Q: The target is 8-oxo-dGTP diphosphatase from an Acidobacteriota bacterium: MNEPPPPSPGALHVVGAAIVDRGRCLVAQRGDGTRSAGKWELPGGKVEPGETPRSALEREIREELGLRVAAGDFLGRSEIRDDGRHLVLDVYLATVRGGRLKLTEHRAVRWLAAGELGDVPWTAADVAVLPRLARRLAAG

The starting design is a 67-residue minibinder: MSYIRKILKKALKTGEDVVYVKIGNQKFKAFPFRSGKYLYAAIFEFDEKDKRYVFIGMGKLPLEELQ

Predicted starting complex, target first:
Amino acid sequence: MNEPPPPSPGALHVVGAAIVDRGRCLVAQRGDGTRSAGKWELPGGKVEPGETPRSALEREIREELGLRVAAGDFLGRSEIRDDGRHLVLDVYLATVRGGRLKLTEHRAVRWLAAGELGDVPWTAADVAVLPRLARRLAAG
Amino acid sequence: MSYIRKILKKALKTGEDVVYVKIGNQKFKAFPFRSGKYLYAAIFEFDEKDKRYVFIGMGKLPLEELQ
Repeated sequence: MNEPPPPSPGALHVVGAAIVDRGRCLVAQRGDGTRSAGKWELPGGKVEPGETPRSALEREIREELGLRVAAGDFLGRSEIRDDGRHLVLDVYLATVRGGRLKLTEHRAVRWLAAGELGDVPWTAADVAVLPRLARRLAAG
Repeated sequence: MSYIRKILKKALKTGEDVVYVKIGNQKFKAFPFRSGKYLYAAIFEFDEKDKRYVFIGMGKLPLEELQ
């Protein structure tokens, strides 16, 4: 899958990490006081000025989960347009290189196998990537 | 529930990452994925007032029922 160009300047550019280990993907439950609290997502955050999407992903995962990850291949893009918001989510595969899992803002995490992706309520932003995630996890 | 079956049957038939289904005057967009013995889809319905697709939930049916 070829990586798409940066989104238009008016869009909020967010990255998400599909952290895969032994056929399972780390997913995170959004915490209290956030939009869509209680829903599950691929953890990540906003791309800041001067960052590449991959460097933003690695920074966000370190900040939110205490993990050092290496961002790898682009997995997919999700795009949400609603009143006054244009959100573009780019998801990359990632592998853990170190660190110790420590939740700072998420309520919980789970490692989901391909057969378990339907077991959690996903945020609307992440759902467009699920077909590709499911295929990647099923392939091993 | 009938719209879920129609969406999932089209998703299985085409094998695409996104499917669009029109049922009467209702327009749906869905993102299908296979998980275990089931085909799931995240389902959006077009809101004519706001001219956008709104997430309405997950659909799920056993693969054997979609053949």

How does it sit on the target?

A: It lays its strands against the target's helices. Binder S35 hydrogen-bonds to the target backbone from A114 to L117, while F33 rests against target L117, G118, L130, P131 and A134. Binder F31, Y40, A42, F44 and F55 extend the contact over target G118, A124, V127, A128 and P131, and binder D17 forms salt bridges with target R132 and R135.

All structures and binding effects here are computed, not measured. Each trial is compared with the reference, meaning the best design so far.

Q: Binder F31, in the second strand, lies against target A128 and P131. What is your best estimate of whether F31Y strengthens, weakens or preserves binding?

A: It strengthens it, by this estimate, and F31Y enters the reference. Tyrosine keeps the ring against the same residues and adds a hydroxyl. That may suit a partly exposed position, but the contacts do not explain the gain.

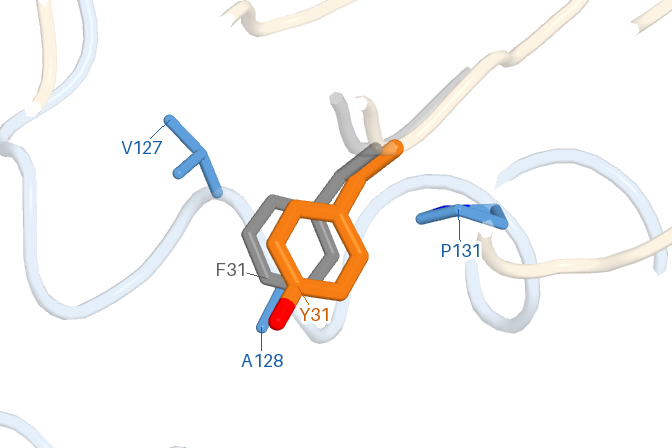
F31Y near target V127, A128 and P131, with the old side chain gray, the new one orange and target residues blue. Throughout, dashed lines are the polar contacts of just the one model drawn; the text follows the consensus of the predictions, so the two can differ.

Q: Binder D17, in a loop, touches target P131 and pairs with R132 and R135, while A42, in the third strand, touches V127. What are D17E and A42Y together likely to do to binding?

A: They likely diminish it, so both are dropped. The binder takes a different pose: E17 touches R135 without the salt bridges, and Y42 meets target L117 and hydrogen-bonds to the backbone of A114. The bulky ring may force the shift, but neither substitution is tested alone.

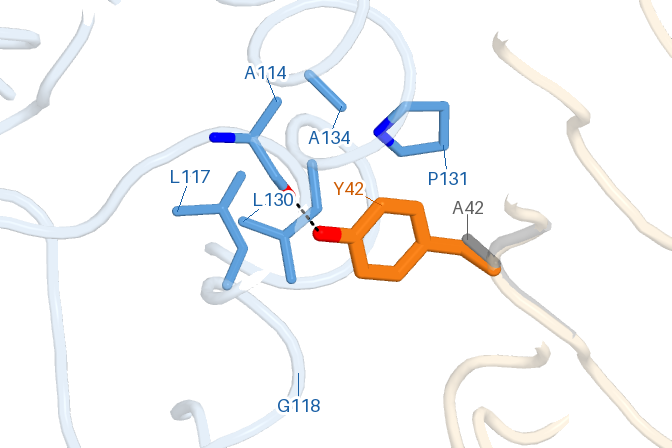
A42Y near target A114, L117 and L130, with the old binder laid onto the new pose.

Q: Binder S35, in the second strand, bonds to the target backbone at A114 to L117, and A42 touches V127. After S35Q and A42S, does binding go down?

A: Yes, it is predicted to fall sharply, and the reference stays. No reliable pose emerges. Glutamine may be too long for serine's place, and serine at 42 puts a polar group beside a valine, but their effects cannot be separated.

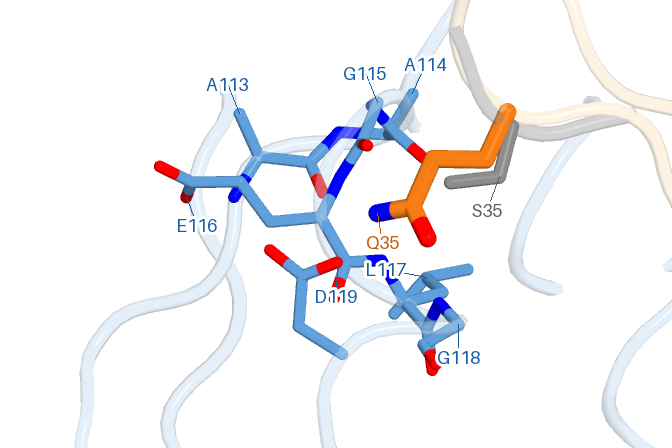
S35Q near target A114 to G118, with the variant laid onto the earlier design's pose.

Q: Binder M58, in the fourth strand, only grazes target V127. Does M58F strengthen or weaken the complex?

A: It weakens it in the prediction and is not kept. F58 does settle against V127, and binder R52 gains contact with target R81. These additions leave the loss unexplained, although a rigid ring may fit less easily than flexible methionine.

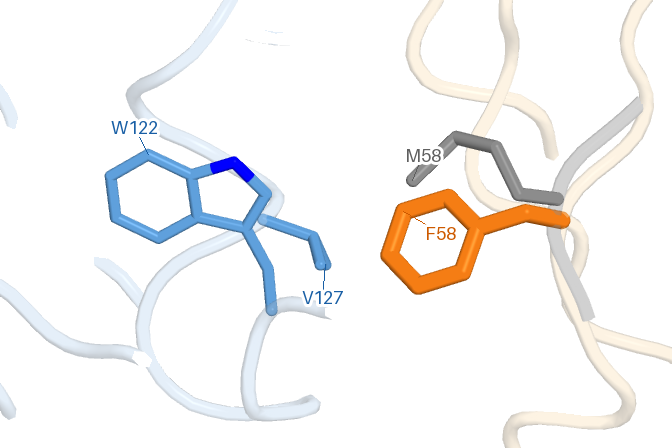
M58F near target W122 and V127.

Q: In the reference, binder F33 sits in the second strand against target L117, G118, L130 and A134. Would F33M bind any differently?

A: Yes, it is expected to bind far more weakly, with no dependable pose, so F33 stays. Methionine is hydrophobic too, but its thin, flexible chain probably cannot cover this nonpolar patch as a broad ring does.

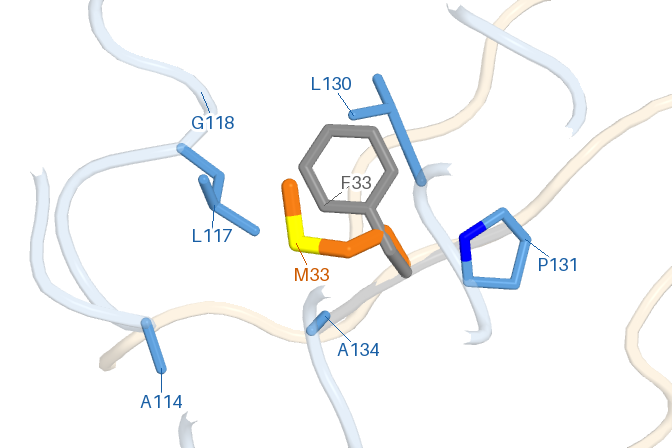
F33M near target L117, G118, L130 and A134, with the variant laid onto the earlier design's pose.

Q: Consider G24E, at a binder loop position with no lasting target contact. Does it raise, lower or preserve binding?

A: It preserves predicted binding, and the reference is unchanged. The glutamate also finds no steady partner, so its charge presumably matters little to the interface.

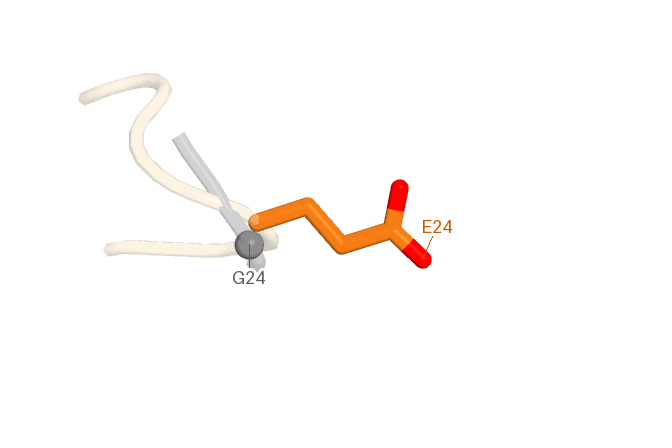
G24E, with no target residue close enough to be drawn.

Q: Binder F33 covers target L117, G118, L130 and A134. What is your estimate for F33L: stronger, weaker or the same?

A: Much weaker, by this estimate, and it is discarded. The binder again has no trustworthy placement. With both leucine and methionine falling short, the patch seems to need the size and flatness of the ring as well as its hydrophobicity.

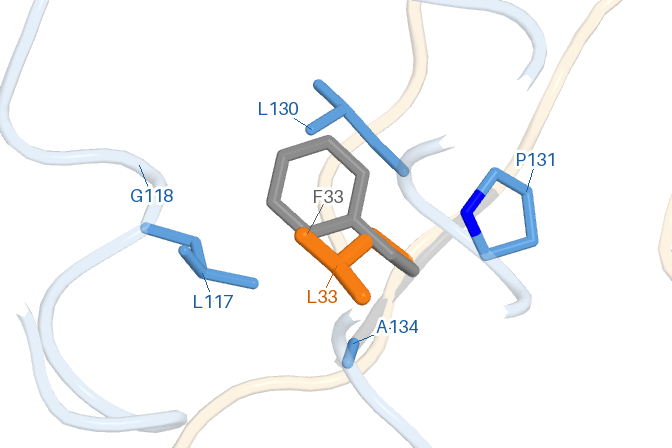
F33L near target L117, G118, L130 and A134, with the variant laid onto the earlier design's pose.

Q: Binder S35 lies against target G115 and bonds to the backbone around it. What is S35M likely to do?

A: It likely diminishes binding greatly, so serine stays. No pose can be assigned with confidence. Methionine lacks the hydroxyl and is much longer, which probably suits a close approach to the target backbone poorly.

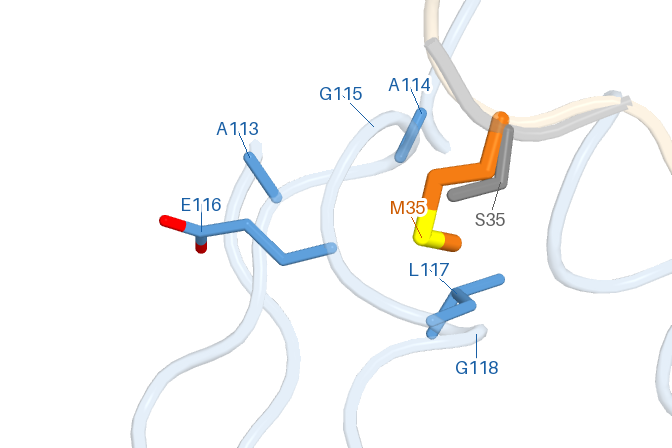
S35M near target A114 to G118, with the variant laid onto the earlier design's pose.

Q: Next door, binder loop residue G36 just brushes target G115. Does binding go down after G36A?

A: Yes, the prediction goes down, and glycine is retained. A36 has no steady contact, and binder S35 loses its bonds to target A114, G115 and E116, although F55 gains contact with V127. Glycine may allow a backbone shape or a close fit that positions S35, and even a methyl group appears to disturb it.

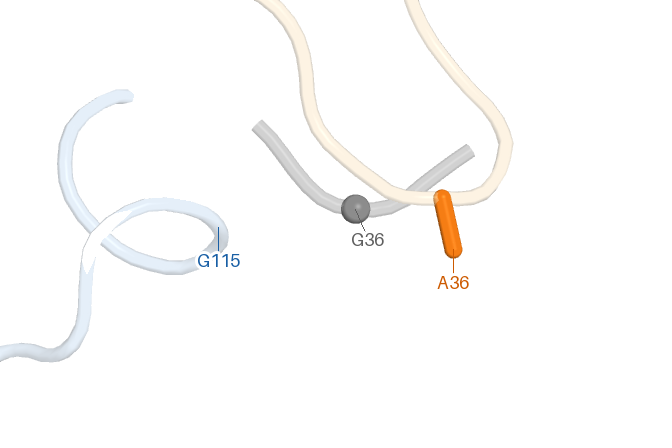
G36A near target G115.

Q: Does G36Y, replacing that same glycine at the edge of target G115, strengthen or weaken the complex?

A: It weakens the modelled complex severely and is dropped. No convincing pose is found. The larger side chain costs more than alanine does, consistent with there being very little room here.

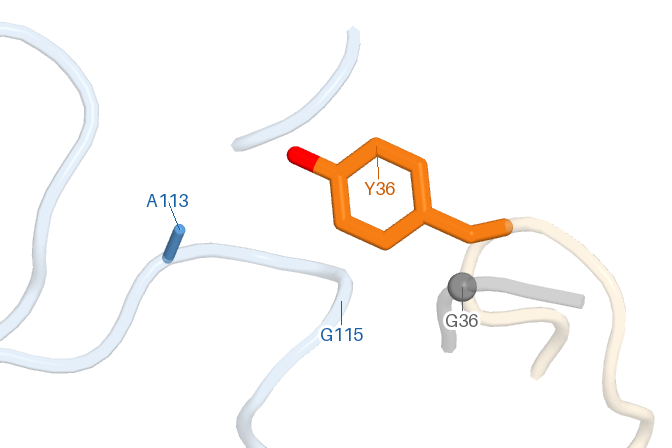
G36Y near target A113 and G115.

Q: In the binder's third strand, Y40 rests on target G118 and A42 on V127. Would Y40F with A42G bind any differently from the reference?

A: Yes, far more strongly in the prediction, and both substitutions join F31Y in the reference. F40 still rests on G118, while G42 hardly reaches V127. Binder Y31 and F55 now contact V127, and F44 meets target I80.

Removing the methyl may let the surrounding rings close in on the valine, and removing the hydroxyl may spare the cost of burying a polar group. Neither is tested alone, so the credit belongs to the pair.

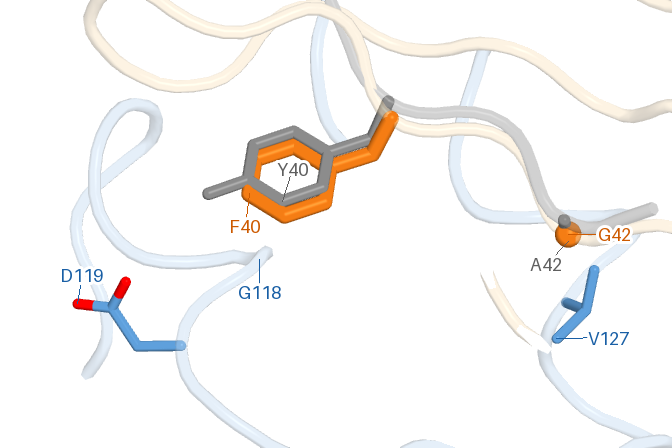
Y40F and A42G near target G118, D119 and V127.

Q: Consider F33M with S35Q. Binder F33 covers target L117, G118, L130 and A134, and the backbone bonds of S35 now run from A114 to G118. Does the pair raise, lower or preserve binding?

A: It lowers predicted binding a great deal and is not adopted. M33 keeps L117 and L130 but loses G118 and A134. Q35 still touches G115 and retains the backbone bonds except the one to that residue. The reduced coverage fits the earlier result for F33M alone, though the glutamine's share is unknown.

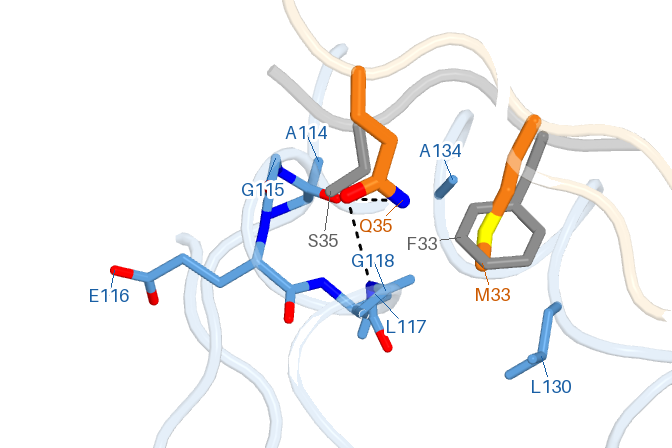
F33M and S35Q near target A114 to G118, L130 and A134.

Q: Binder F46, in the third strand, has no steady hold on the target. By your estimate, does F46W strengthen, weaken or preserve binding?

A: It preserves it, by this estimate, and the reference stands. Tryptophan makes no lasting contact either, so the larger ring apparently has nothing to work with.

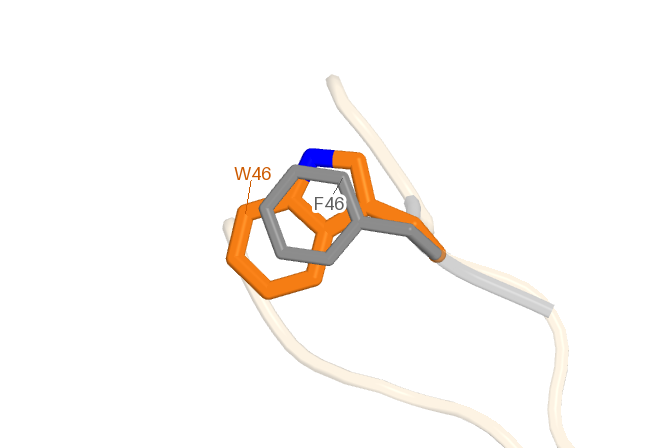
F46W, with no target residue close enough to be drawn.

Q: Binder R52, in the fourth strand, lies against target R81. What is R52E likely to do?

A: Likely next to nothing, so it is not carried forward. E52 keeps the contact and adds a salt bridge with R81. Opposite charges look attractive, but an exposed pair may gain little over contact with water, and the nearby target D82 and D83 could offset the benefit.

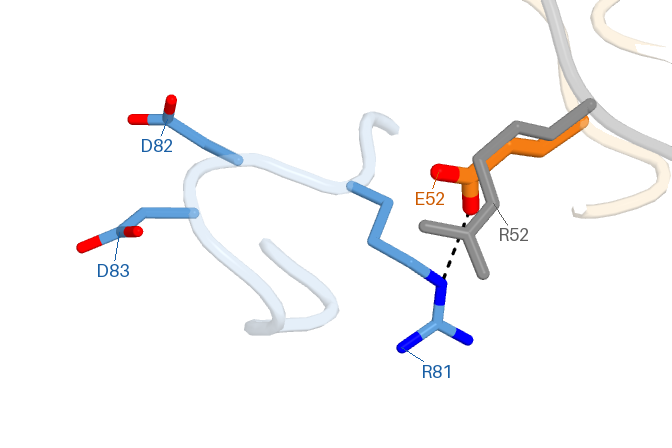
R52E near target R81, D82 and D83.

Q: Binder D47, in the third strand, makes no regular target contact. After D47S, does binding go down?

A: No, it stays about level in the prediction, and the reference keeps D47. Serine does not engage the target either, which suggests this charge contributes little to binding.

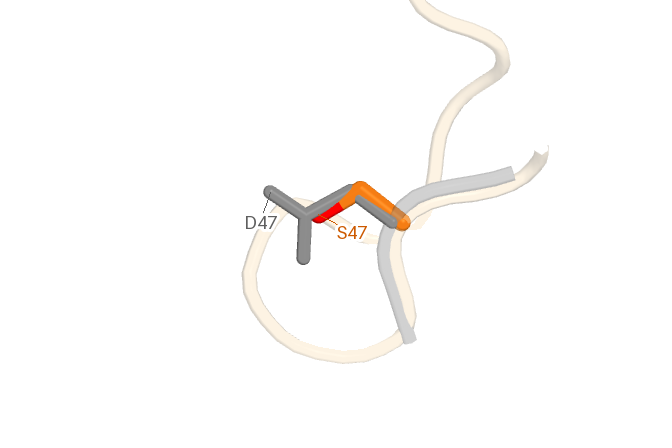
D47S, with no target residue close enough to be drawn.

Q: Binder I56, in the fourth strand, has no persistent contact with the target. Does I56L strengthen or weaken the complex?

A: It is predicted to do neither, and I56 remains. Leucine changes the branching but keeps the size and hydrophobicity, and it too stays out of the interface.

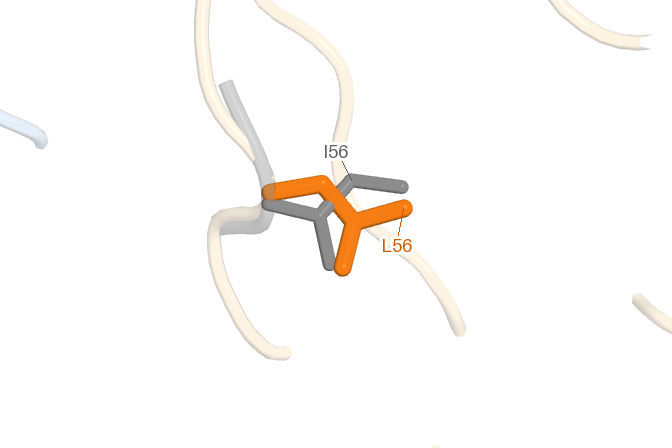
I56L, with no target residue close enough to be drawn.

Q: Binder N25 is a loop residue without steady target contact, and R52 touches target R81. Would N25G with R52E bind any differently from the reference?

A: No, essentially no differently in the model, and neither is kept. G25 remains uninvolved, and E52 again forms a salt bridge with R81. The result matches R52E alone, so the loop substitution seems to add little.

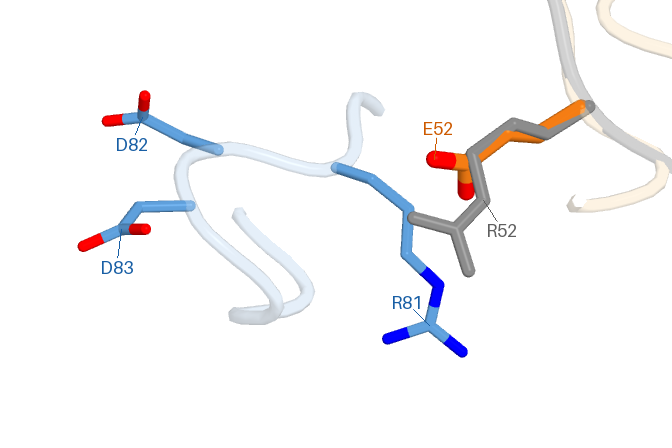
R52E near target R81, D82 and D83.

Q: Consider Q26K, in the binder's second strand, where glutamine has no stable target contact. Does it raise, lower or preserve binding?

A: It preserves computed binding, leaving the reference as it is. Lysine gains no regular contact, so its positive charge probably has no partner within reach.

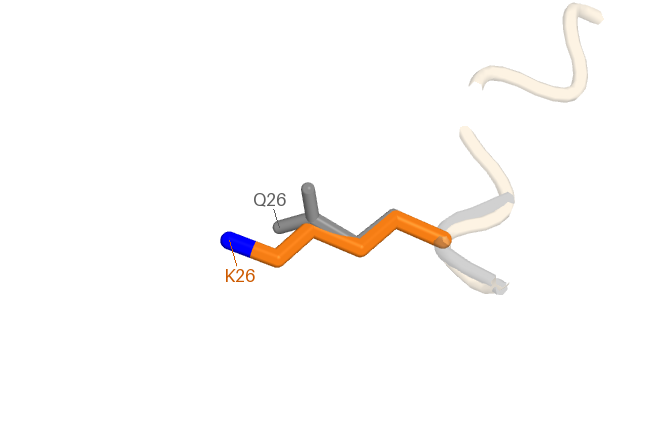
Q26K, with no target residue close enough to be drawn.

Q: Which design comes out best overall?

A: The one carrying F31Y, Y40F and A42G, which has a confidently modelled interface and is predicted to bind far better than the start. Its sequence is: MSYIRKILKKALKTGEDVVYVKIGNQKFKAYPFRSGKYLFAGIFEFDEKDKRYVFIGMGKLPLEELQ

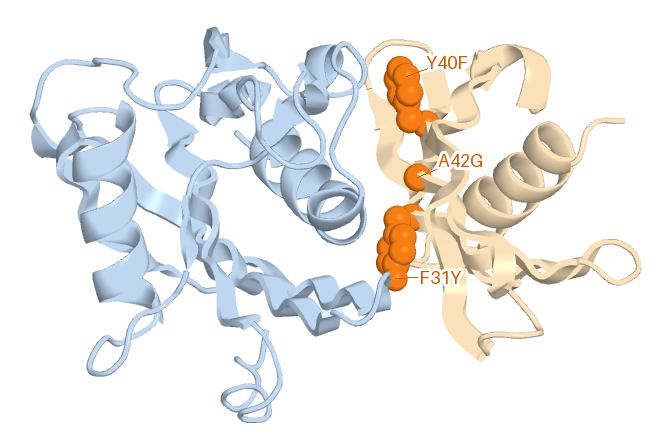
The whole final complex, with the target pale blue, the binder pale orange and the side chains that differ from the start as orange spheres.

Q: What does this target want from a binder?

A: The predictions favor aromatic rings over its largely nonpolar helical surface. That means binder F33 on target L117, G118, L130 and A134, Y31 on V127, A128 and P131, and F55 on A124 and V127. They favor F40 against target G118 in combination with glycine at binder 42, a design in which F44 also reaches target I80.

For polar contacts, they favor a small serine at binder 35, bonded to the target backbone from A114 to G118, with glycine beside it at 36. Binder D17 keeps its salt bridges with target R132 and R135, though its own contribution is never isolated.

They disfavor replacing the ring at binder 33 with leucine or methionine, lengthening the side chain at 35, adding one at 36, or putting phenylalanine at 58. Bulk at 42 is suspect too. A salt bridge to target R81 and substitutions away from the interface bring no clear predicted gain.